Designing a nanobody against a WxL domain-containing protein from Agreia

The surface in question, on a WxL domain-containing protein from an unclassified Agreia, is a patch of strands and loops where aromatic and aliphatic side chains lie among acidic ones. The binder covering it is a 121-residue nanobody. Every structure and binding effect described here is computed, and nothing has been measured.

Target sequence: MSIAAVGALTLSVLGGSGFAAALDDPYGDEEVAVSVDIAEVEGPGALSMTVDGTTAALAETPGTPTTRLFSGSLPTVTVTDTRAPEDIPEGAFWYVLGSITDFSGDAAQPDIISADSFGWAPVLTEGDPGSVSAGDEVEPGEGFVDPEILSVAYDSAEIAPEGSWSANAGLTLKTGADVAPGKYTAQLTLSLFE

Starting nanobody: EVQLVESGGGLVQPGGSLRLSCAASGSIYSVINSAWYRQAPGKGRELVAGILQGVVTLYADSVKGRFTISRDNAKNTLYLQMNSLRPEDTAVYYCAFLLENLYTGREEYYWGQGTLVTVSS

Predicted starting complex, target first:
């Protein structure tokens, strides 16, 4: 049995306006970030995914008289492949898909329907673009009915020696000018498939 | 055993169209990914188009806007509609299915034997 590394990480996407200023840390503040990448523990290698954050905040940007726009960034998604090429099936590729729920408000506002309002623009941030492609841009209203591609490798066995590749995406929420105010959240799920 | 049989290749002039078919026979229908690949003489095999998780389509940049992949689940047949063909599309075209074996849980790629497409004046 080939062990397919299927990773799903849920990312909360926050829409709305407002932020708080961070305090300066002037004099030798040391923090140790502790993370764990829980991959399959077997065989000589694995295909796995990590995401470098659990939330993305959207902030309002200039819109039009009839639309409001909110923008942010997807945390960076890194795919790692430590498999030997001979353990990867001929013709295999891997891909990361994203899906998102509708945005729910915190005060009984009508939901913001993601298929009408949400979009993203995937971009590769690390790795050879000849080996891994970012998914196509999805304008608000053009997708997120079915999952959308963040990144894809067309020949997993050939590129496995490269080891890792990273992508993120610009995020966009586009609403009507009459959107009810409040704090809205949605859950964006990233899944790695082979 | 699962067998994939391609058809629809042939000789066509530049600007013409062909429709490739790939019929699957056998007993396992849990199709995870399905795809068309091509291999031109003296070159490596490259992905042309795929259907991922049954719903997500993808295309190589060189064929976007000209080729359309589709699948008829009732006939267990994968299609590739090729329009606006160019000499550079000349290749042997292969279909491939990633199937989950329902007894063992293993995922395995199955390949057709190929169908030749020649685009020439």
């Amino acid at each position: 049995m080939s062990i397919a590394a299927v990773g799903a990480l849920t990312l909360s996407v926050l829409g709305g306006s407002g932020f708080a200023a961070a305090l300066d840390d002037p004099y030798g503040d040391e923090e140790v970030a502790v993370s764990v990448d829980i991959a399959e523990v077997e065989g000589p290698g694995a295909l796995s995914m990590t995401v470098d954050g659990t939330t993305a905040a959207l902030a309002e940007t200039p819109g039009t008289p009839t639309t409001r726009l909110f923008s942010g960034s997807l945390p960076t998604v890194t795919v790692t492949d430590t498999r030997a090429p001979e353990d990867i099936p001929e013709g295999a590729f891997w891909y990361v898909l994203g899906s998102i729920t509708d945005f729910s408000g915190d005060a009984a506002q009508p939901d913001i329907i993601s298929a009408d309002s949400f979009g993203w623009a995937p971009v590769l941030t690390e790795g050879d673009p000849g080996s891994v492609s970012a998914g196509d841009e999805v304008e608000p209203g053009e997708g997120f009915v079915d999952p959308e591609i963040l990144s894809v490798a067309y020949d997993s066995a050939e590129i496995a020696p490269e080891g890792s590749w990273s992508a993120n995406a610009g995020l966009t929420l586009k609403t009507g000018a009459d959107v009810a105010p409040g704090k809205y959240t949605a859950q964006l799920t990233l899944s790695l498939f082979e | 055993e699962v067998q994939l049989v391609e058809s629809g290749g042939g000789l066509v002039q530049p600007g013409g169209s062909l429709r490739l078919s790939c019929a699957a026979s056998g007993s396992i229908y849990s199709v995870i990914n399905s795809a068309w690949y091509r291999q031109a003489p003296g070159k490596g095999r490259e992905l042309v188009a795929g259907i991922l998780q049954g719903v997500v389509t993808l295309y190589a940049d060189s064929v976007k806007g000209r080729f359309t992949i589709s699948r008829d689940n009732a006939k267990n047949t994968l299609y590739l509609q090729m329009n606006s063909l160019r000499p550079e599309d000349t290749a042997v075209y292969y279909c491939a299915f990633l199937l989950e074996n329902l007894y063992t849980g293993r995922e395995e790629y199955y390949w057709g034997q190929g169908t030749l497409v020649t685009v020439s004046s």

Residues are numbered sequentially along each chain, without an antibody numbering scheme. At the start, the binder's Asn33 in CDR1 and Gln53 in CDR2 hydrogen-bond to target Tyr95. Also in CDR2, Leu52, Val56 and Leu58 cover a hydrophobic stretch that includes target Phe93, Leu97, Ile149 and Tyr154. Tyr109 in CDR3 rests on the target loop around Gly91, while framework residues Arg45 and Lys64 form salt bridges with target Glu90 and Asp136.

Each step makes two mutations in the template, meaning the best design so far, and is judged against it.

Q: Should the Q53D and R106Q variant be considered a downgrade from the template?

A: Yes, a predicted downgrade. Asp53 keeps only a backbone hydrogen bond to target Tyr95 and loses touch with Leu97 and Phe193, though it meets Met1. A shorter, charged side chain probably suits this hydrophobic spot less well. CDR3 position 106 has no steady partner in either form.

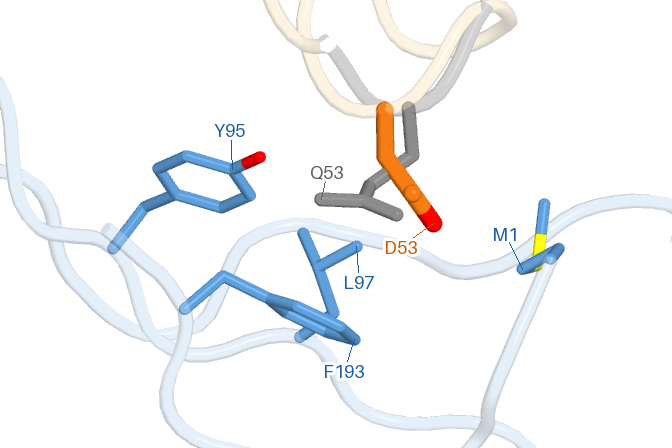
Q53D beside target Tyr95, Leu97 and Phe193, with the old side chain gray, the new one orange and target residues blue. The close-ups each come from a single predicted structure, whose polar contacts are dashed; only those that persist from model to model count as bonds in the text.

Q: Are Q53K and V56H bad news for binding?

A: Yes, predicted binding suffers badly. Lys53 still lies against target Tyr95 and Phe193, but the hydrogen bond is gone. His56 keeps valine's neighbours and adds a hydrogen bond to the backbone of target Pro147, while binder Val55 loses its contact with Asp146. The new bond apparently cannot offset the losses.

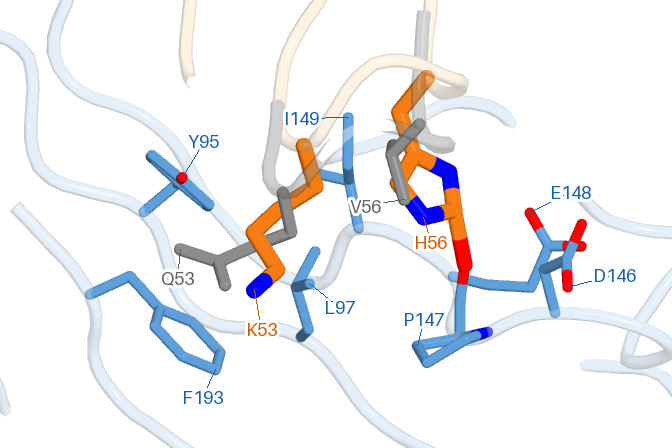
V56H and Q53K among target Tyr95, Leu97, Pro147, Ile149 and Phe193.

Q: What do V56R and G105Q do to affinity for the target?

A: They reduce it in the prediction. Arg56 bonds to the backbone of target Pro147 and forms a salt bridge with Glu148, but gives up Leu97. A snug hydrophobic fit may matter more here than charge pairing. CDR3 position 105 makes no lasting contact before or after.

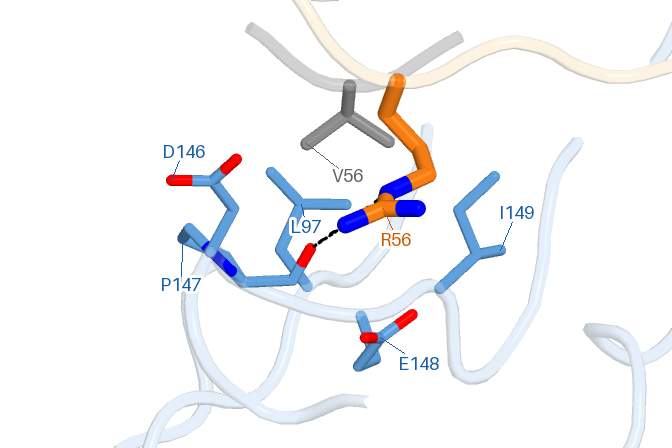
V56R with target Leu97, Pro147, Glu148 and Ile149.

Q: What is the binding consequence of N33D and E107Q?

A: Essentially unaltered binding, as modelled, so the template stays. Aspartate is about the size of asparagine and keeps the hydrogen bond to target Tyr95, although the Phe93 contact goes. In CDR3, Glu107 only grazes the target, whereas Gln107 settles against Met1.

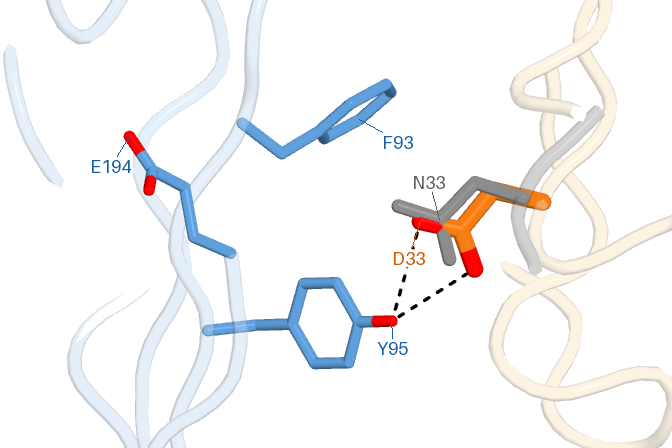
N33D next to target Phe93 and Tyr95.

Q: After V56I and L98P, does the binder hold the target more or less avidly?

A: Less avidly, the prediction suggests. Ile56 touches target Leu97, Pro147 and Ile149 just as valine does, and CDR3 position 98 loses only a faint contact with Glu194. The contacts explain little, but proline restricts the backbone and may disturb the base of CDR3.

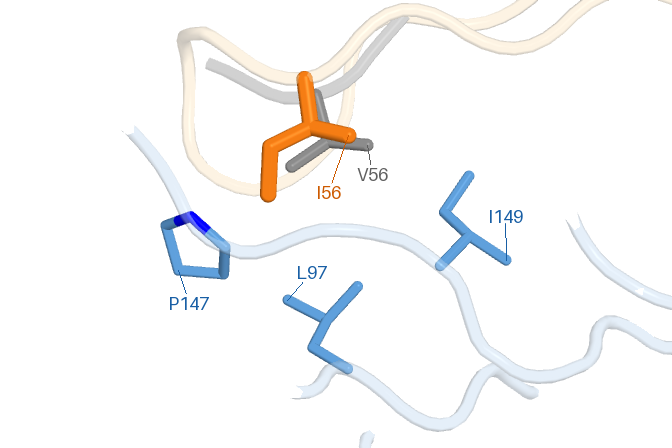
V56I against target Leu97, Pro147 and Ile149.

Q: Would the Q53W and G105L variant bind better or worse than the template?

A: Worse, by prediction. Trp53 spreads over target Leu97, Pro147 and Phe193, but holds Tyr95 only through a backbone hydrogen bond. Leu105 just brushes Met1. Extra hydrophobic bulk seems no substitute for the way glutamine engages Tyr95.

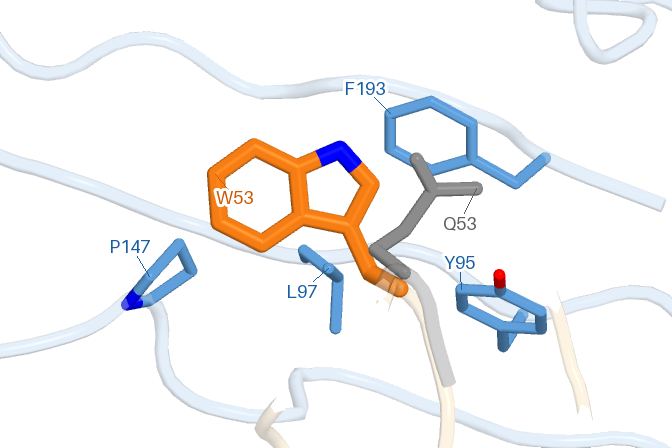
Q53W with target Tyr95, Leu97, Pro147 and Phe193.

Q: Do V55T and L58G amount to a downgrade?

A: Yes, the computed result is a downgrade. Without a side chain, Gly58 leaves target Tyr154 and scarcely reaches Ile149, while Thr55 has a looser hold on Asp146. Uncovering the hydrophobic surface beneath leucine is a likely cost, though either mutation could contribute.

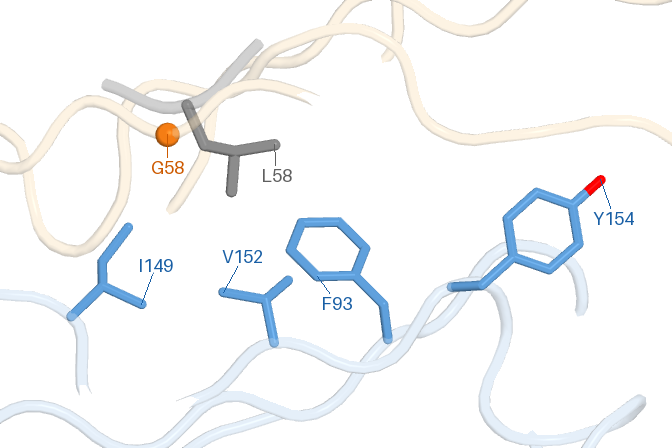
L58G near target Phe93, Ile149, Val152 and Tyr154.

Q: Are Y29T and G105A bad news for binding?

A: No, good news: predicted binding rises, and both mutations enter the template. Neither CDR1 position 29 nor CDR3 position 105 steadily touches the target, before or after, although binder Leu58 now reaches target Phe93. The effect may be indirect, perhaps through loop shape, and cannot be assigned to one mutation.

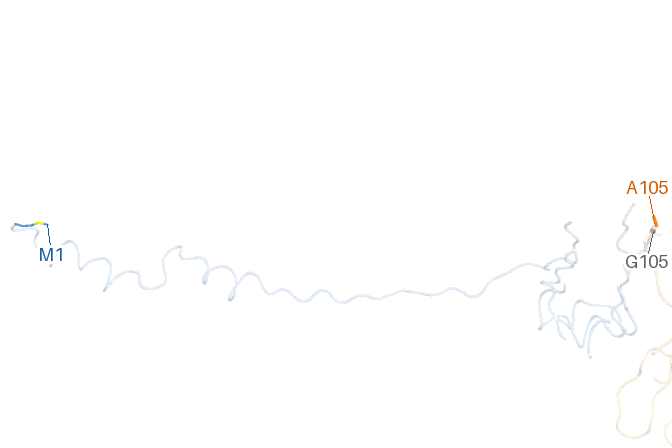
G105A with target Met1.

Q: What do N33I and V55E do to affinity?

A: They sharply reduce predicted affinity, and the variant has no reliable modelled placement. Isoleucine cannot make the side-chain hydrogen bond to target Tyr95 that asparagine and aspartate offer, and Glu55 would put a negative charge beside target Asp146. Either could be responsible.

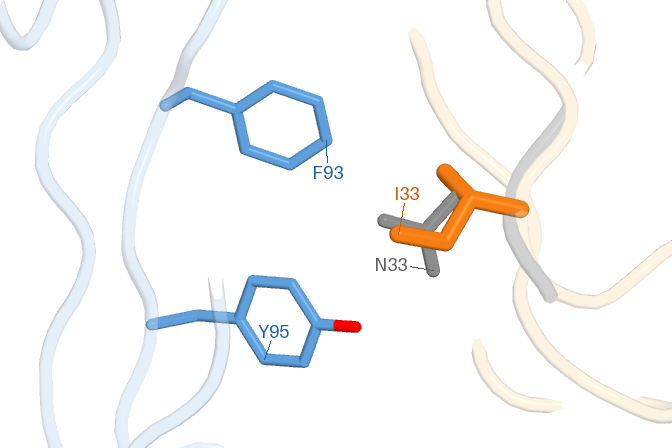
N33I laid onto the template's pose, beside target Phe93 and Tyr95.

Q: How would you sum up the effect of E107R and Y109R on binding?

A: Enhanced binding is predicted, and both mutations join the template. Position 107, previously without a steady partner, gains a salt bridge to target Asp37. Arg109 lies against target Gly91 and Phe93, which tyrosine by now only skims. Binder Asn33 shifts its packing from Tyr95 to Phe93, and Gln53 loses Leu97. Positive charge plausibly suits this acidic target, and arginine's long side chain can also lie along a ring.

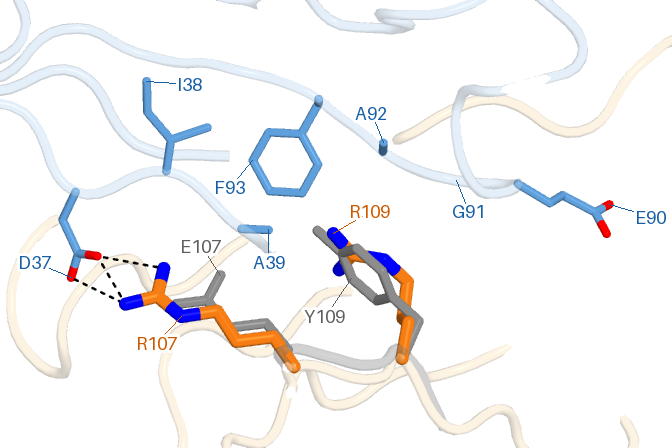
Y109R and E107R near target Asp37, Gly91 and Phe93, with the old binder laid onto the new pose.

Q: With I32L and R107T, is the target bound more or less avidly?

A: Apparently neither; predicted binding looks unchanged, and the template is kept. CDR1 position 32 grazes target Tyr95 in both forms. Thr107 trades the Asp37 salt bridge for contact with target Met1 and Ser2, and binder Gln53 regains Leu97. That salt bridge therefore looks replaceable.

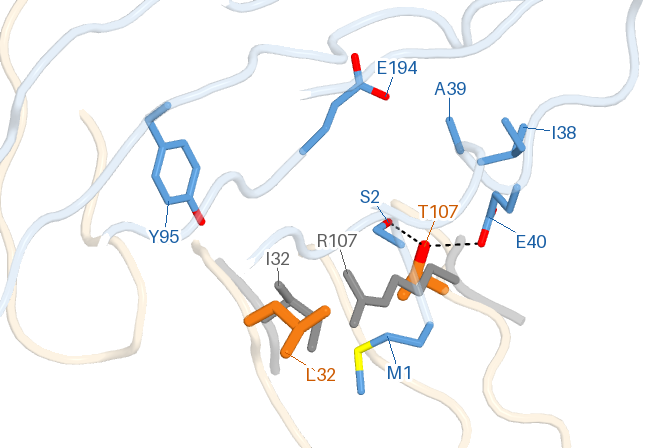
R107T and I32L with target Met1, Ser2 and Tyr95.

Q: Would the L98Q and R109S variant bind better or worse than the template?

A: Far worse, in the prediction. Ser109 hydrogen-bonds to the backbone of target Glu90 but leaves Gly91 and Phe93, which Gln98 now contacts. Binder Leu58 also loses target Phe93 and Val152. The rearranged interface seems a poor replacement for the one built around arginine.

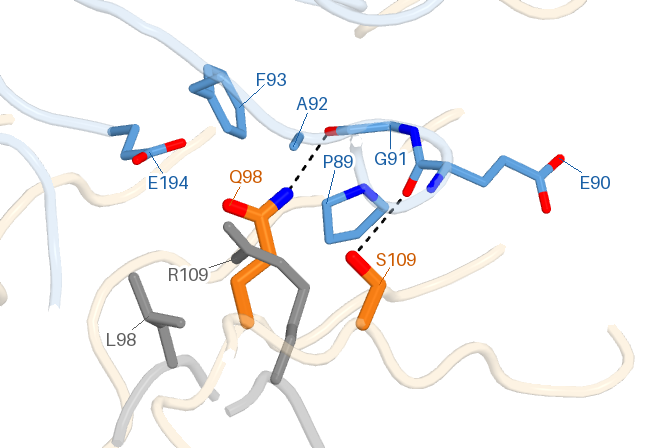
R109S and L98Q beside target Glu90, Gly91 and Phe93.

Q: Should Q53L with R109N count as a downgrade?

A: Yes, a large predicted downgrade. Leu53 still touches target Tyr95 and Phe193 but lacks the hydrogen bond. Asn109, like serine, swaps Gly91 and Phe93 for a bond to the Glu90 backbone. Binder Tyr59 also loses its backbone hydrogen bond to target Tyr154, so the cost may be spread across several sites.

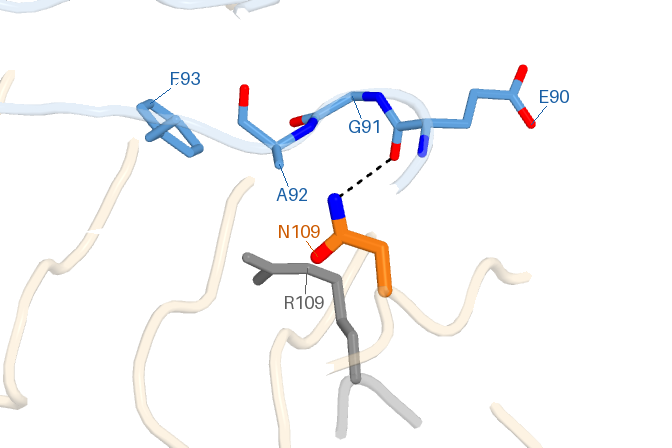
R109N with target Glu90, Gly91 and Phe93.

Q: Do N33W and Q53F spell bad news for binding?

A: Yes, predicted binding suffers greatly, and no dependable arrangement of the complex emerges. Both amides that hydrogen-bond to target Tyr95 become bulky rings, which may crowd the site as well as removing those bonds.

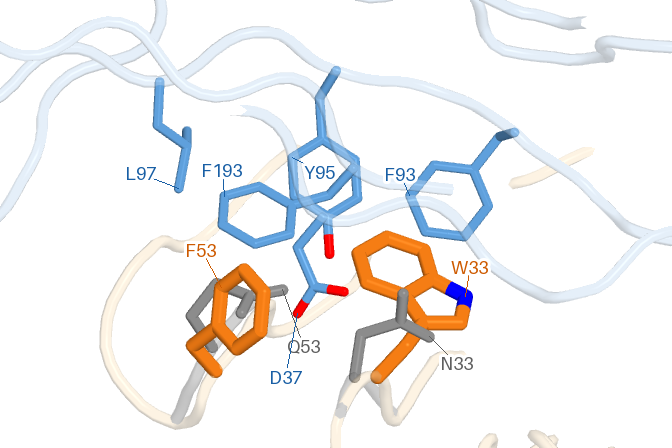
Q53F and N33W laid onto the template's pose, around target Phe93, Tyr95, Leu97 and Phe193.

Q: What happens to affinity with L58S and R107V?

A: It falls steeply in the prediction, and the binder's position becomes uncertain. The template's Leu58 covers target Phe93, Ile149, Val152 and Tyr154, a job for which serine is small and polar. Val107 cannot pair with Asp37, but threonine is tolerated there, so position 58 is the likelier cause.

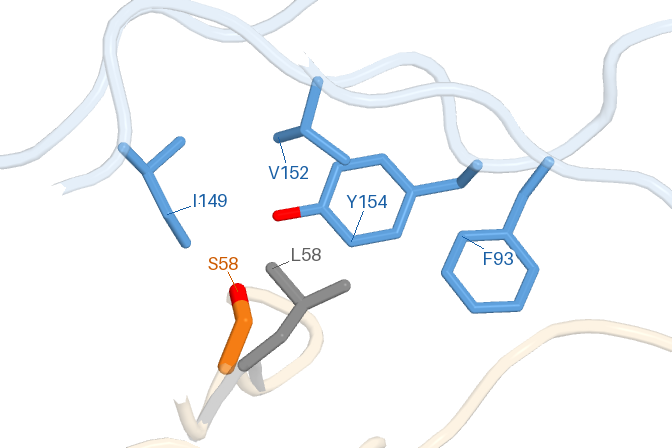
L58S laid onto the template's pose, facing target Phe93, Ile149, Val152 and Tyr154.

Q: In short, what do V56Y and L58P mean for binding?

A: Greatly reduced binding is predicted, with no trustworthy model of the complex. Tyrosine may be too large for valine's place among target Leu97, Pro147 and Ile149. Proline removes leucine's reach and could distort the binder's strand.

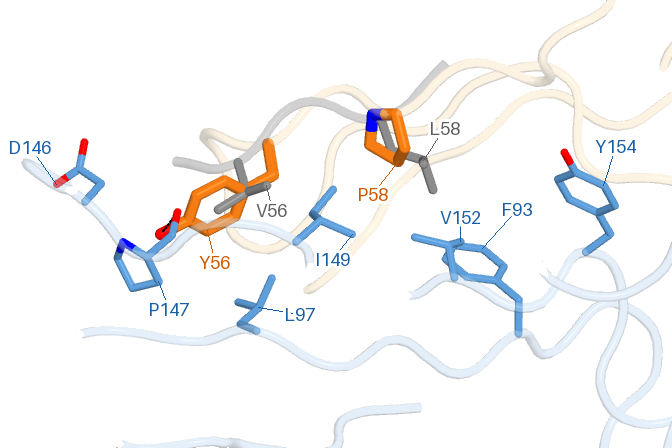
V56Y and L58P with target Phe93, Leu97, Pro147, Ile149 and Tyr154.

Q: After R106E and R109Y, does the binder bind more or less avidly?

A: Much less avidly, as computed. In the current template, Arg106 forms a salt bridge with target Glu40, which the like-charged Glu106 cannot keep. Tyrosine, restored at 109, touches target Ala92 instead of Gly91 and Phe93. Both mutations remove positive charge, which probably counts against them on this acidic surface.

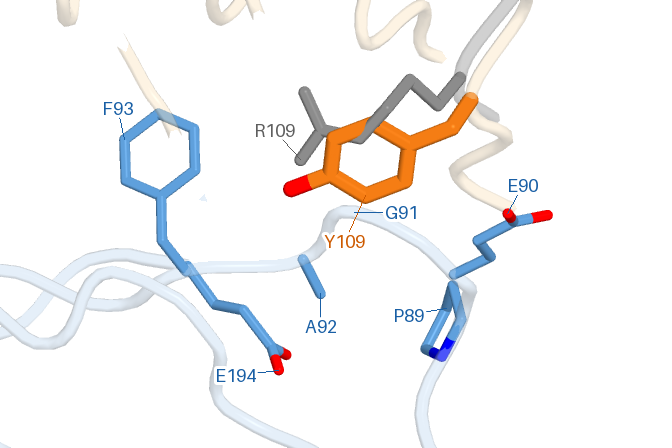
R109Y beside target Gly91, Ala92 and Phe93.

Q: Would the V55I and L98P variant bind better or worse than the template?

A: Much worse, according to the prediction. Ile55 keeps the contact with target Asp146, Pro98 loses the slight touch on Glu194, and binder Tyr59 loses its backbone bond to Tyr154. Proline at 98 again accompanies a conservative swap and a decline, which casts suspicion on it, though it is never tested alone.

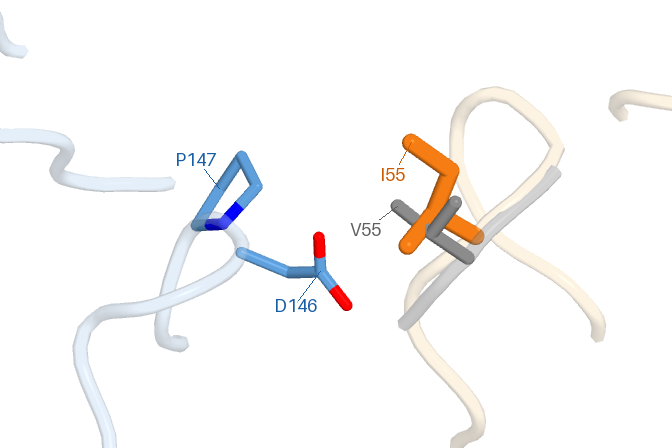
V55I with target Asp146 and Pro147.

The best design overall carries Y29T, G105A, E107R and Y109R. It is predicted to bind far better than the starting nanobody, and its interface is modelled with confidence.

Final nanobody: EVQLVESGGGLVQPGGSLRLSCAASGSITSVINSAWYRQAPGKGRELVAGILQGVVTLYADSVKGRFTISRDNAKNTLYLQMNSLRPEDTAVYYCAFLLENLYTARRERYWGQGTLVTVSS

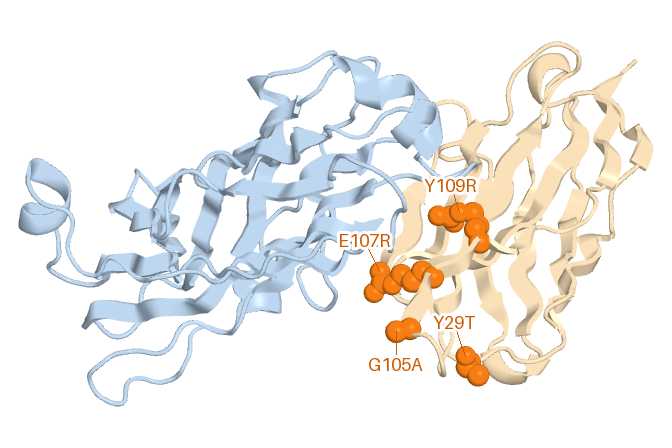
The whole final complex, with the target pale blue, the binder pale orange and side chains that differ from the start as orange spheres.

What does this target want? Since mutations always come in pairs, the lessons for single positions are inferences. The predictions favor modest polar side chains that hydrogen-bond to target Tyr95: glutamine at binder position 53, and asparagine at 33, where aspartate also seems acceptable. Next to them they favor aliphatic cover, with Val56 over target Leu97, Pro147 and Ile149, and Leu58 over Phe93, Ile149, Val152 and Tyr154. The unmutated Leu47 and Leu52 add to this cover, and Arg45 and Lys64 keep their salt bridges.

In CDR3 the predictions favor positive charge, with Arg109 against target Gly91 and Phe93 and Arg106 facing Glu40. Position 107 is more forgiving, taking either arginine beside target Asp37 or threonine. Thr29 and Ala105 are favored as a pair despite making no steady contact.

The predictions argue against bulky rings at 33, 53 and 56, against shrinking 58 or 109, against acidic residues at 55 or 106, and against proline at 58 or 98. Across these steps, a new hydrogen bond or salt bridge rarely appears to repay the loss of a well-fitting side chain.